Designing an antibody against a VapC toxin

A glutamate sits on a loop between helices, offering a binder both a negative charge and a backbone to hydrogen-bond with. It belongs to our target, a VapC family toxin from a type II toxin-antitoxin system in Spirosomataceae. The binder is an antibody Fv.

Target: MIYFDTDVLINYLIEQDSVKNQKAIQLYQEASKNGVFFCSLLCLQEAAFVLARLKVSANDIKTMVDGLMTSQTVNYDVVNYRRAIELARKIGFQNINDCIHTALAETHCKELYTFNQSDFKKIQKHTQLK

Starting design: VH: EVQLQESGPSLVKPSQTLSLTCSVTGDSIVLNTWSWIRKFPGNKLEYMGYISMTGRTFYHPSLKSRISITRDTSKNQYYLQLNSVTTEDTATYYCASVQELVWGAGTTVTVSS VL: DIVLTQSPATLSVTPGDSVSLSCRASQSVENLFHWYQQKSHESPRLLIKYATTRASGIPSRFSGSGSGTDFTLSINSVETEDFGMYFCQQAYSRPFTFGGGTKLEIK

Computed backbone of the complex, before any changes:
């Protein structure tokens, strides 16, 4: 499974940067075709908030986030949260959501996709994810 | 499987507005970016513009003053409106999905007196 | 606008021949680049997406290569159903653009 971080999902849903949007489309199609697409409810929650800030209609937001949900979509649990706290203690709690994404990816996936390598460089030192 | 079908008039007089409909089946129109592309006599293709998943539009700069792309999510349709047409707008018009890169069958529109 | 230059404009071949079609971009489009086939009275059909990935249902005799500015569509052992027009498209920079096409015709 491949964890799609919220940044990749937002660039898939929202055409702000044309190049990132096209790359996100490619990544999603390949992952879905190969049965390895994974995202969490935290990703969908964050995406729904961003879509609402952009004044996307409630019905359209529902359709978009429901369209990304799979039978493998999960929320984080206490075990994931405790792992995220250990990561945040090392790299800073201002990055707590990235730490939660990482903890979920460690549990369910082998890889994490992001367009923001600089945010994940610090976390990368403390995880086996690629 | 996403499928697209264009509909509209085959003949439009100069200075009038060309209006086309693309009917989409096999996917929700909210879940894709949808484009209009035209092919002129002589096999030149022009990417006219698109409407994104969030409803934002992009238009080819040469058309920006006369083009409008809209959608109706309840009908699962999206539309092209091209104002003030001339004989230079005679072309085959295609709707297409950006994600699947699938095209409709095309509809030929002639602009003539 | 990014200009895509296709060459040759026309390619005359006998069924069974192997051919290569070229498309050159005026600036880098990375791999955001697609190949289409259009036969007479049909809509364009996607052959290769993202420079190298064959679209679903496309025979293995079709392959794409290249990145950046120089792209090649290869057809290994042309079949009679392959004759028609071939177009390249970039999806890197708006407005997205197409090449002028290559006509593949029977010799």
């Amino acid at each position: 499974m491949i964890y799609f971080d919220t940044d990749v999902l937002i660039n898939y849903l929202i055409e702000q940067d044309s190049v990132k949007n096209q790359k996100a489309i490619q990544l999603y199609q390949e992952a879905s075709k190969n049965g390895v697409f994974f995202c969490s409810l935290l990703c969908l929650q964050e995406a729904a908030f961003v879509l609402a800030r952009l004044k996307v209609s409630a019905n359209d937001i529902k359709t978009m986030v429901d369209g990304l949900m799979t039978s493998q979509t999960v929320n984080y649990d206490v075990v994931n949260y405790r792992r995220a706290i250990e990561l945040a203690r090392k790299i800073g709690f201002q990055n707590i959501n990235d730490c939660i994404h990482t903890a979920l990816a460690e549990t369910h996936c082998k890889e994490l996709y992001t367009f923001n390598q600089s945010d994940f460089k610090k976390i990368q030192k403390h995880t086996q994810l690629k | 499987e996403v499928q697209l079908q264009e509909s509209g008039p085959s003949l439009v007089k100069p200075s009038q507005t060309l209006s086309l409909t693309c009917s989409v089946t096999g996917d929700s129109i909210v879940l894709n970016t949808w484009s209009w592309i035209r092919k002129f006599p002589g096999n030149k293709l022009e990417y006219m513009g698109y409407i994104s998943m969030t409803g934002r539009t992009f238009y080819h700069p040469s058309l920006k003053s006369r083009i409008s792309i809209t959608r109706d999510t309840s009908k699962n349709q999206y539309y092209l409106q091209l104002n003030s047409v001339t004989t230079e707008d005679t072309a085959t018009y295609y709707c297409a999905s950006v994600q699947e890169l699938v095209w409709g069958a095309g509809t030929t529109v002639t602009v003539s007196s | 606008d990014i200009v895509l230059t296709q060459s040759p404009a026309t390619l005359s071949v006998t069924p069974g021949d192997s051919v290569s079609l070229s498309c050159r971009a005026s600036q880098s489009v990375e791999n955001l680049f697609h190949w289409y086939q259009q036969k007479s009275h049909e809509s364009p059909r996607l052959l290769i997406k993202y420079a190298t990935t064959r679209a679903s249902g496309i025979p293995s005799r079709f392959s794409g290569s290249g990145s950046g500015t120089d792209f090649t569509l290869s057809i290994n052992s042309v079949e009679t159903e392959d004759f028609g027009m071939y177009f390249c498209q970039q999806a890197y920079s708006r407005p997205f653009t197409f090449g002028g096409g290559t006509k593949l015709e029977i010799k």

Every structure and outcome here comes from computer prediction, with nothing measured in an assay. Numbering runs sequentially along each chain, rather than by an antibody convention. That glutamate is target E15, and each mutant is built on and compared with the current lead, initially the starting design.

1. Does light-chain E30A + N31F + A91G affect binding? Result: It seems to, as predicted binding weakens sharply. In the lead, light-chain E30 forms a salt bridge with target K23, N31 hydrogen-bonds to target Q26, and A91 rests against target Q22. The mutant has no reliable pose, plausibly because alanine and phenylalanine cannot supply those polar bonds.

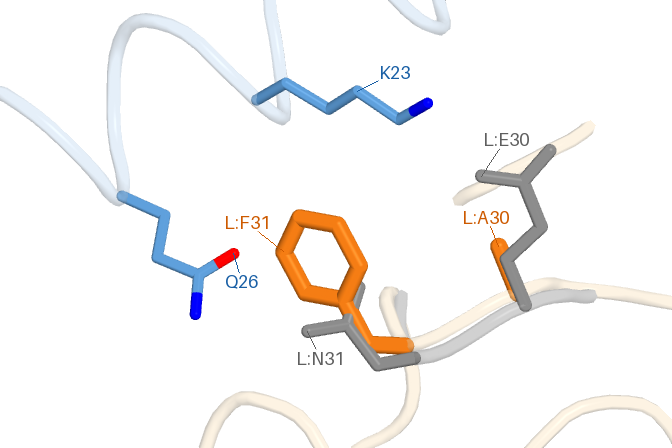
Light-chain N31F + E30A overlaid on the lead's pose near target K23 and Q26, with old side chains gray, new ones orange and target residues blue. The close-ups each come from a single predicted structure, whose polar contacts are dashed; the text follows the consensus of the predictions, so the two can differ.

2. Assume heavy-chain L31V + R56G and light-chain Y50A are introduced. Is binding predicted to drop? Result: Yes, steeply. The leucine lies against target T63 and M64, the arginine bonds to target E15's backbone, and the tyrosine covers target Q26. Every replacement is smaller, which may strip away too much contact, and no dependable complex emerges.

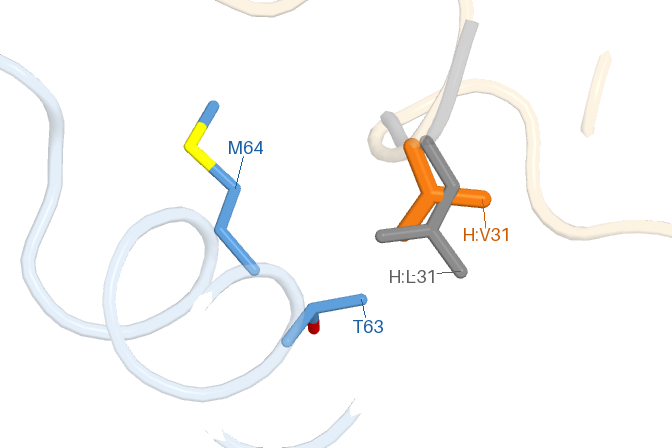
Heavy-chain L31V overlaid on the lead's pose beside target T63 and M64.

3. How does heavy-chain V30I + T54K with light-chain R94E affect the bound state? Result: The modelled complex is strongly destabilised. The valine normally meets target D60, T63 and M64, the threonine meets target I14 and V56, and the arginine pairs with target E15. Without a trustworthy pose, we can only suspect that lysine suits its greasy neighbours poorly and that the new glutamate repels E15.

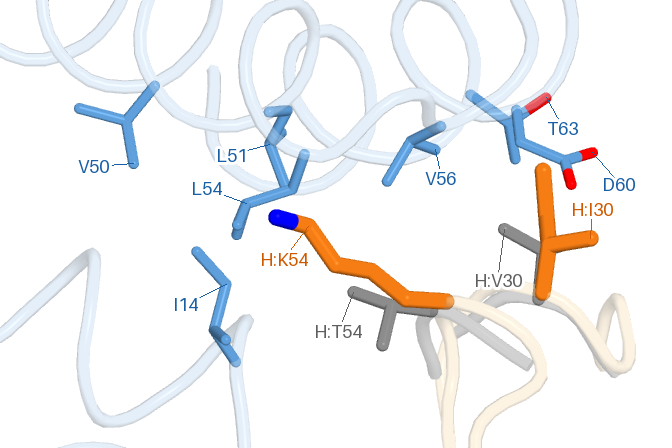
Heavy-chain V30I + T54K overlaid on the lead's pose near target I14, V56, D60 and T63.

4. Would heavy-chain V98M with light-chain L32Q + Y50V make a worse binder or a better one? Result: Much worse, by prediction. The valine only grazes the target, but the leucine sits against target V19 and Q22, and the tyrosine against target Q26. The mutant cannot be placed with confidence. Losing hydrophobic and aromatic cover along this helix is one possible cause.

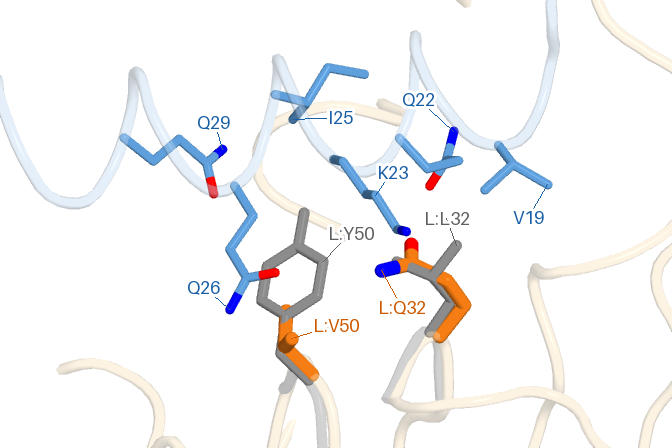
Light-chain L32Q + Y50V overlaid on the lead's pose near target V19, Q22 and Q26.

5. Does heavy-chain S28N + Y50F change binding? Result: Apparently so, as computed binding improves. Phenylalanine keeps contact with target E15 but lacks tyrosine's hydrogen bond. Heavy-chain S52 now supplies one, while light-chain R94 trades its E15 salt bridge for a backbone bond. Heavy-chain position 28 brushes target T63 either way. The contacts don't clearly explain the gain, but both replacements enter the lead.

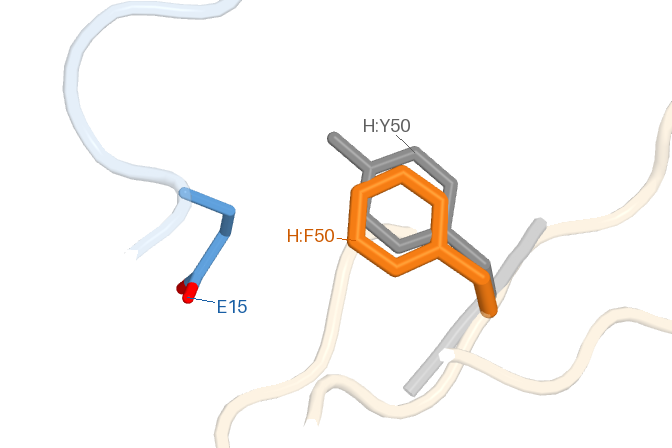
Heavy-chain Y50F beside target E15.

6. Suppose we introduce heavy-chain L31F + Q99N and light-chain P95L. Should binding drop? Result: Yes, it is predicted to. The shorter asparagine in CDR-H3 keeps target I25 and Q29 but loses its hydrogen bond and packing with target Y12. Phenylalanine shifts from target T63 to G67, and heavy-chain M53 leaves target M64, suggesting a poorer fit. Light-chain position 95 makes no lasting contact either way.

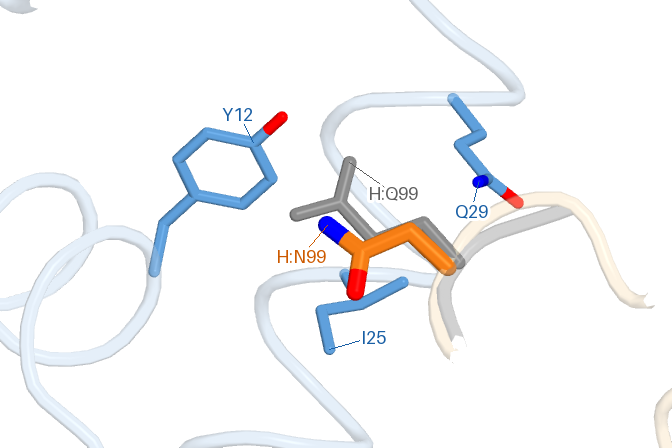
Heavy-chain Q99N with target Y12, I25 and Q29.

7. What does heavy-chain L31M + S52A with light-chain Y50W do to the bound state? Result: It is stabilised in the model. Flexible methionine spans target T63, M64 and G67, where the lead's leucine reaches only T63. Tryptophan's larger ring adds target I25 to Q26. Alanine gives up serine's hydrogen bond to target E15, but heavy-chain T54 forms one instead. Broader packing probably helps, though credit is shared, and all three carry forward.

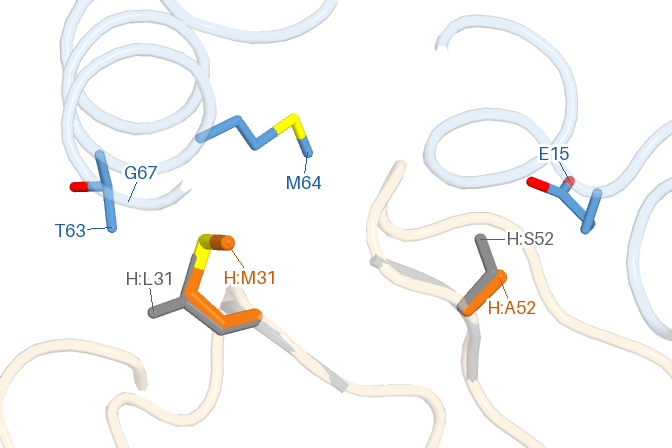
Heavy-chain L31M + S52A with target E15, T63, M64 and G67.

8. Would heavy-chain V98H + Q99M with light-chain R94Q help or hurt? Result: It is expected to hurt badly. Histidine gains a hydrogen bond to target Q22, and methionine adds contact with target Y12. However, glutamine loses arginine's bonds to target S18 and the E15 backbone, and heavy-chain R56 loses its E15 salt bridge. The losses around the loop appear to outweigh the gains.

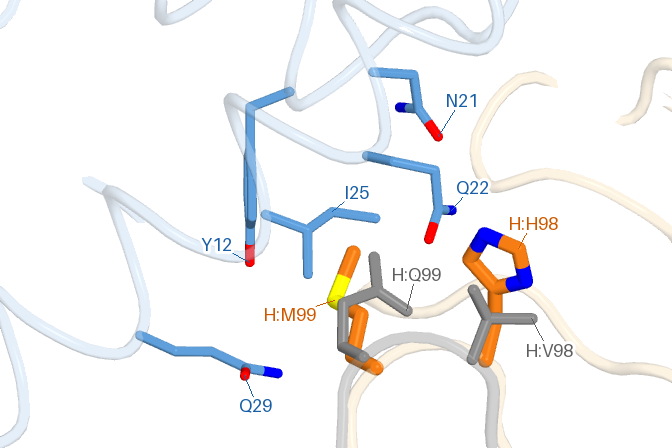
Heavy-chain Q99M + V98H near target Y12, Q22, I25 and Q29.

9. Does heavy-chain A52K with light-chain W50Y + A91G alter binding? Result: It appears to, with a large predicted loss. Lysine gains a salt bridge to target E15, yet heavy-chain T54 loses its bond there and heavy-chain M53 leaves target M64, hinting at crowding in CDR-H2. Meanwhile, tyrosine gives up target I25, and glycine scarcely reaches target Q22.

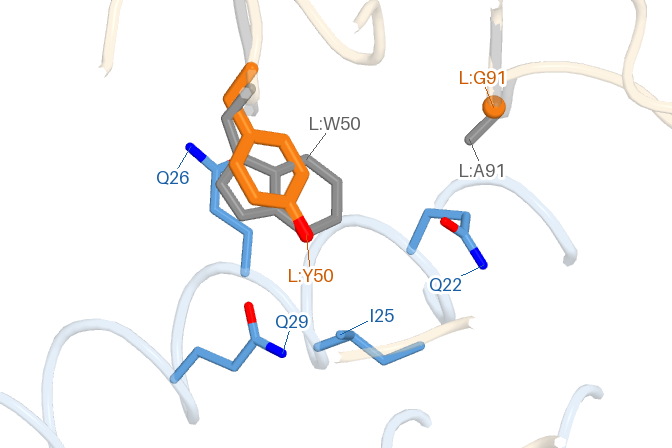
Light-chain W50Y + A91G near target Q22, I25 and Q26.

10. Assume heavy-chain V98I and light-chain W50Q + R94N are made. Does predicted binding fall? Result: Yes, a long way. Isoleucine stays as peripheral as valine. Glutamine keeps target Q26 but loses I25, while asparagine drops arginine's hydrogen bonds to target E15 and S18. Heavy-chain Q99 also loses its backbone bond to target Q29. Both light-chain replacements may simply offer too little side chain.

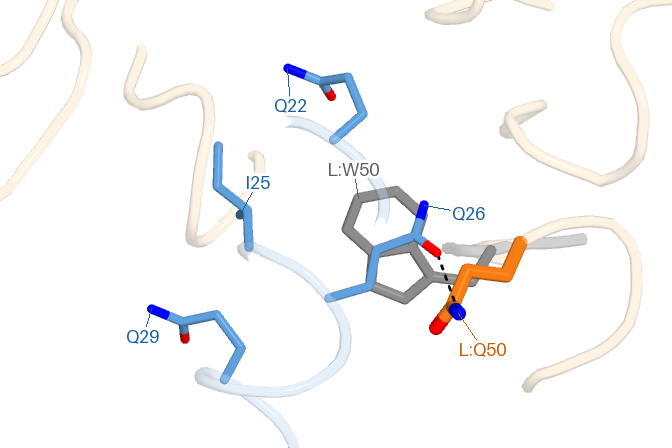
Light-chain W50Q near target I25 and Q26.

11. How would you characterise the bound state with heavy-chain A52R and light-chain E30T + R94T? Result: It is greatly destabilised in the prediction. Like lysine, the new arginine pairs with target E15 while heavy-chain T54 loses its bond, again suggesting crowding. The threonines forfeit the salt bridge to target K23 and the hydrogen bonds to target E15 and S18.

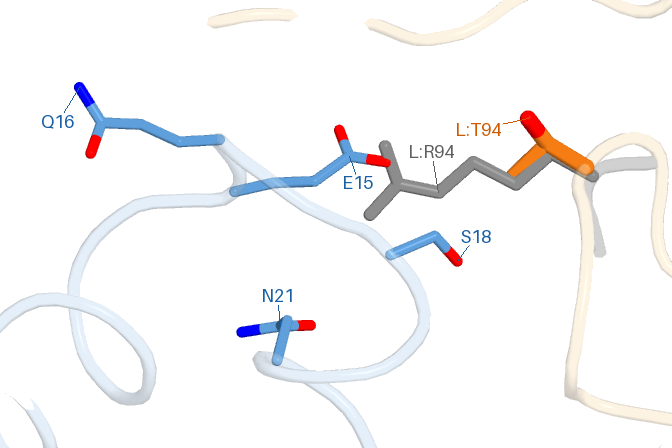
Light-chain R94T near target E15 and S18.

12. Hypothetically, is heavy-chain A52E with light-chain N31Q + W50T worse or better? Result: Far worse, the model suggests. Glutamate bonds to target E15's backbone but brings like charges together, and heavy-chain V30 loses target D60 and M64. Glutamine fails to keep asparagine's bond to target Q26, and threonine misses target I25. Repulsion and lost contact could both contribute.

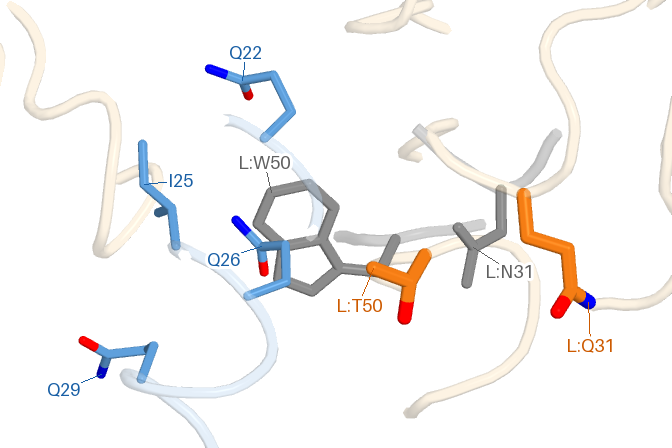
Light-chain W50T + N31Q near target I25 and Q26.

13. Does heavy-chain T54S + R56K with light-chain Y92G matter for binding? Result: It seems to, as modelled binding weakens. Without threonine's methyl group, serine only skims target I14 and V56, and the E15 hydrogen bond goes too. Lysine keeps arginine's charge but not its salt bridge to target E15, so shape probably matters as well. Glycine loses tyrosine's packing against target V19.

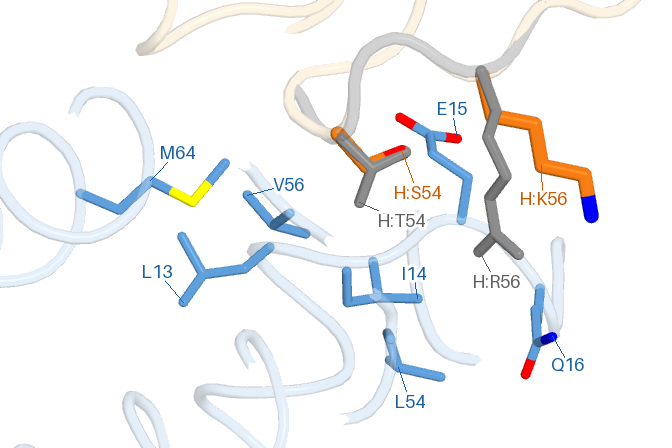
Heavy-chain T54S + R56K near target I14, E15, Q16 and V56.

14. Suppose heavy-chain F50L and light-chain E30N go in. Is binding expected to drop? Result: Yes, a drop is predicted. Neutral asparagine cannot form glutamate's salt bridge to target K23. Phenylalanine only grazes target E15 in this lead, but with leucine that contact fades and heavy-chain R56 loses its E15 salt bridge. The ring may help position that arginine.

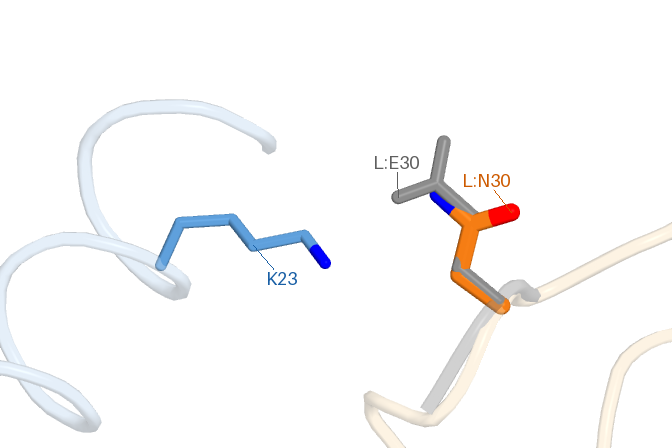
Light-chain E30N beside target K23.

The best design overall is mutant 7, carrying heavy-chain S28N + L31M + Y50F + S52A and light-chain Y50W. It has a confidently modelled interface and is predicted to bind better than the start.

Final design: VH: EVQLQESGPSLVKPSQTLSLTCSVTGDNIVMNTWSWIRKFPGNKLEYMGFIAMTGRTFYHPSLKSRISITRDTSKNQYYLQLNSVTTEDTATYYCASVQELVWGAGTTVTVSS VL: DIVLTQSPATLSVTPGDSVSLSCRASQSVENLFHWYQQKSHESPRLLIKWATTRASGIPSRFSGSGSGTDFTLSINSVETEDFGMYFCQQAYSRPFTFGGGTKLEIK

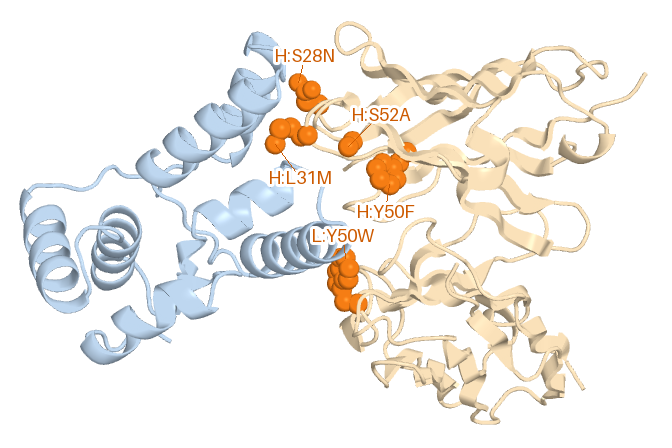
The whole final complex, target pale blue and binder pale orange, with side chains that differ from the start as orange spheres.

What does this target want? Because replacements come in groups, preferences at single positions remain inferences. Around target E15, the predictions favor arginines at heavy-chain 56 and light-chain 94, threonine at heavy-chain 54, phenylalanine at heavy-chain 50 and a small residue at heavy-chain 52.

Along the helix bearing target M64, they favor hydrophobic heavy-chain V30, M31 and M53, with framework R71 pairing with target D60. Along the helix from target V19 to Q29, they favor light-chain W50 over target I25 and Q26, light-chain L32, A91 and Y92 for packing, and heavy-chain Q99 beside target I25 and Q29. Light-chain E30 and N31 supply the polar partners for target K23 and Q26.

The predictions argue against shrinking light-chain W50, neutralising light-chain E30 or replacing either arginine at the E15 loop. They also discourage long, charged side chains at heavy-chain 52, even ones that gain a salt bridge.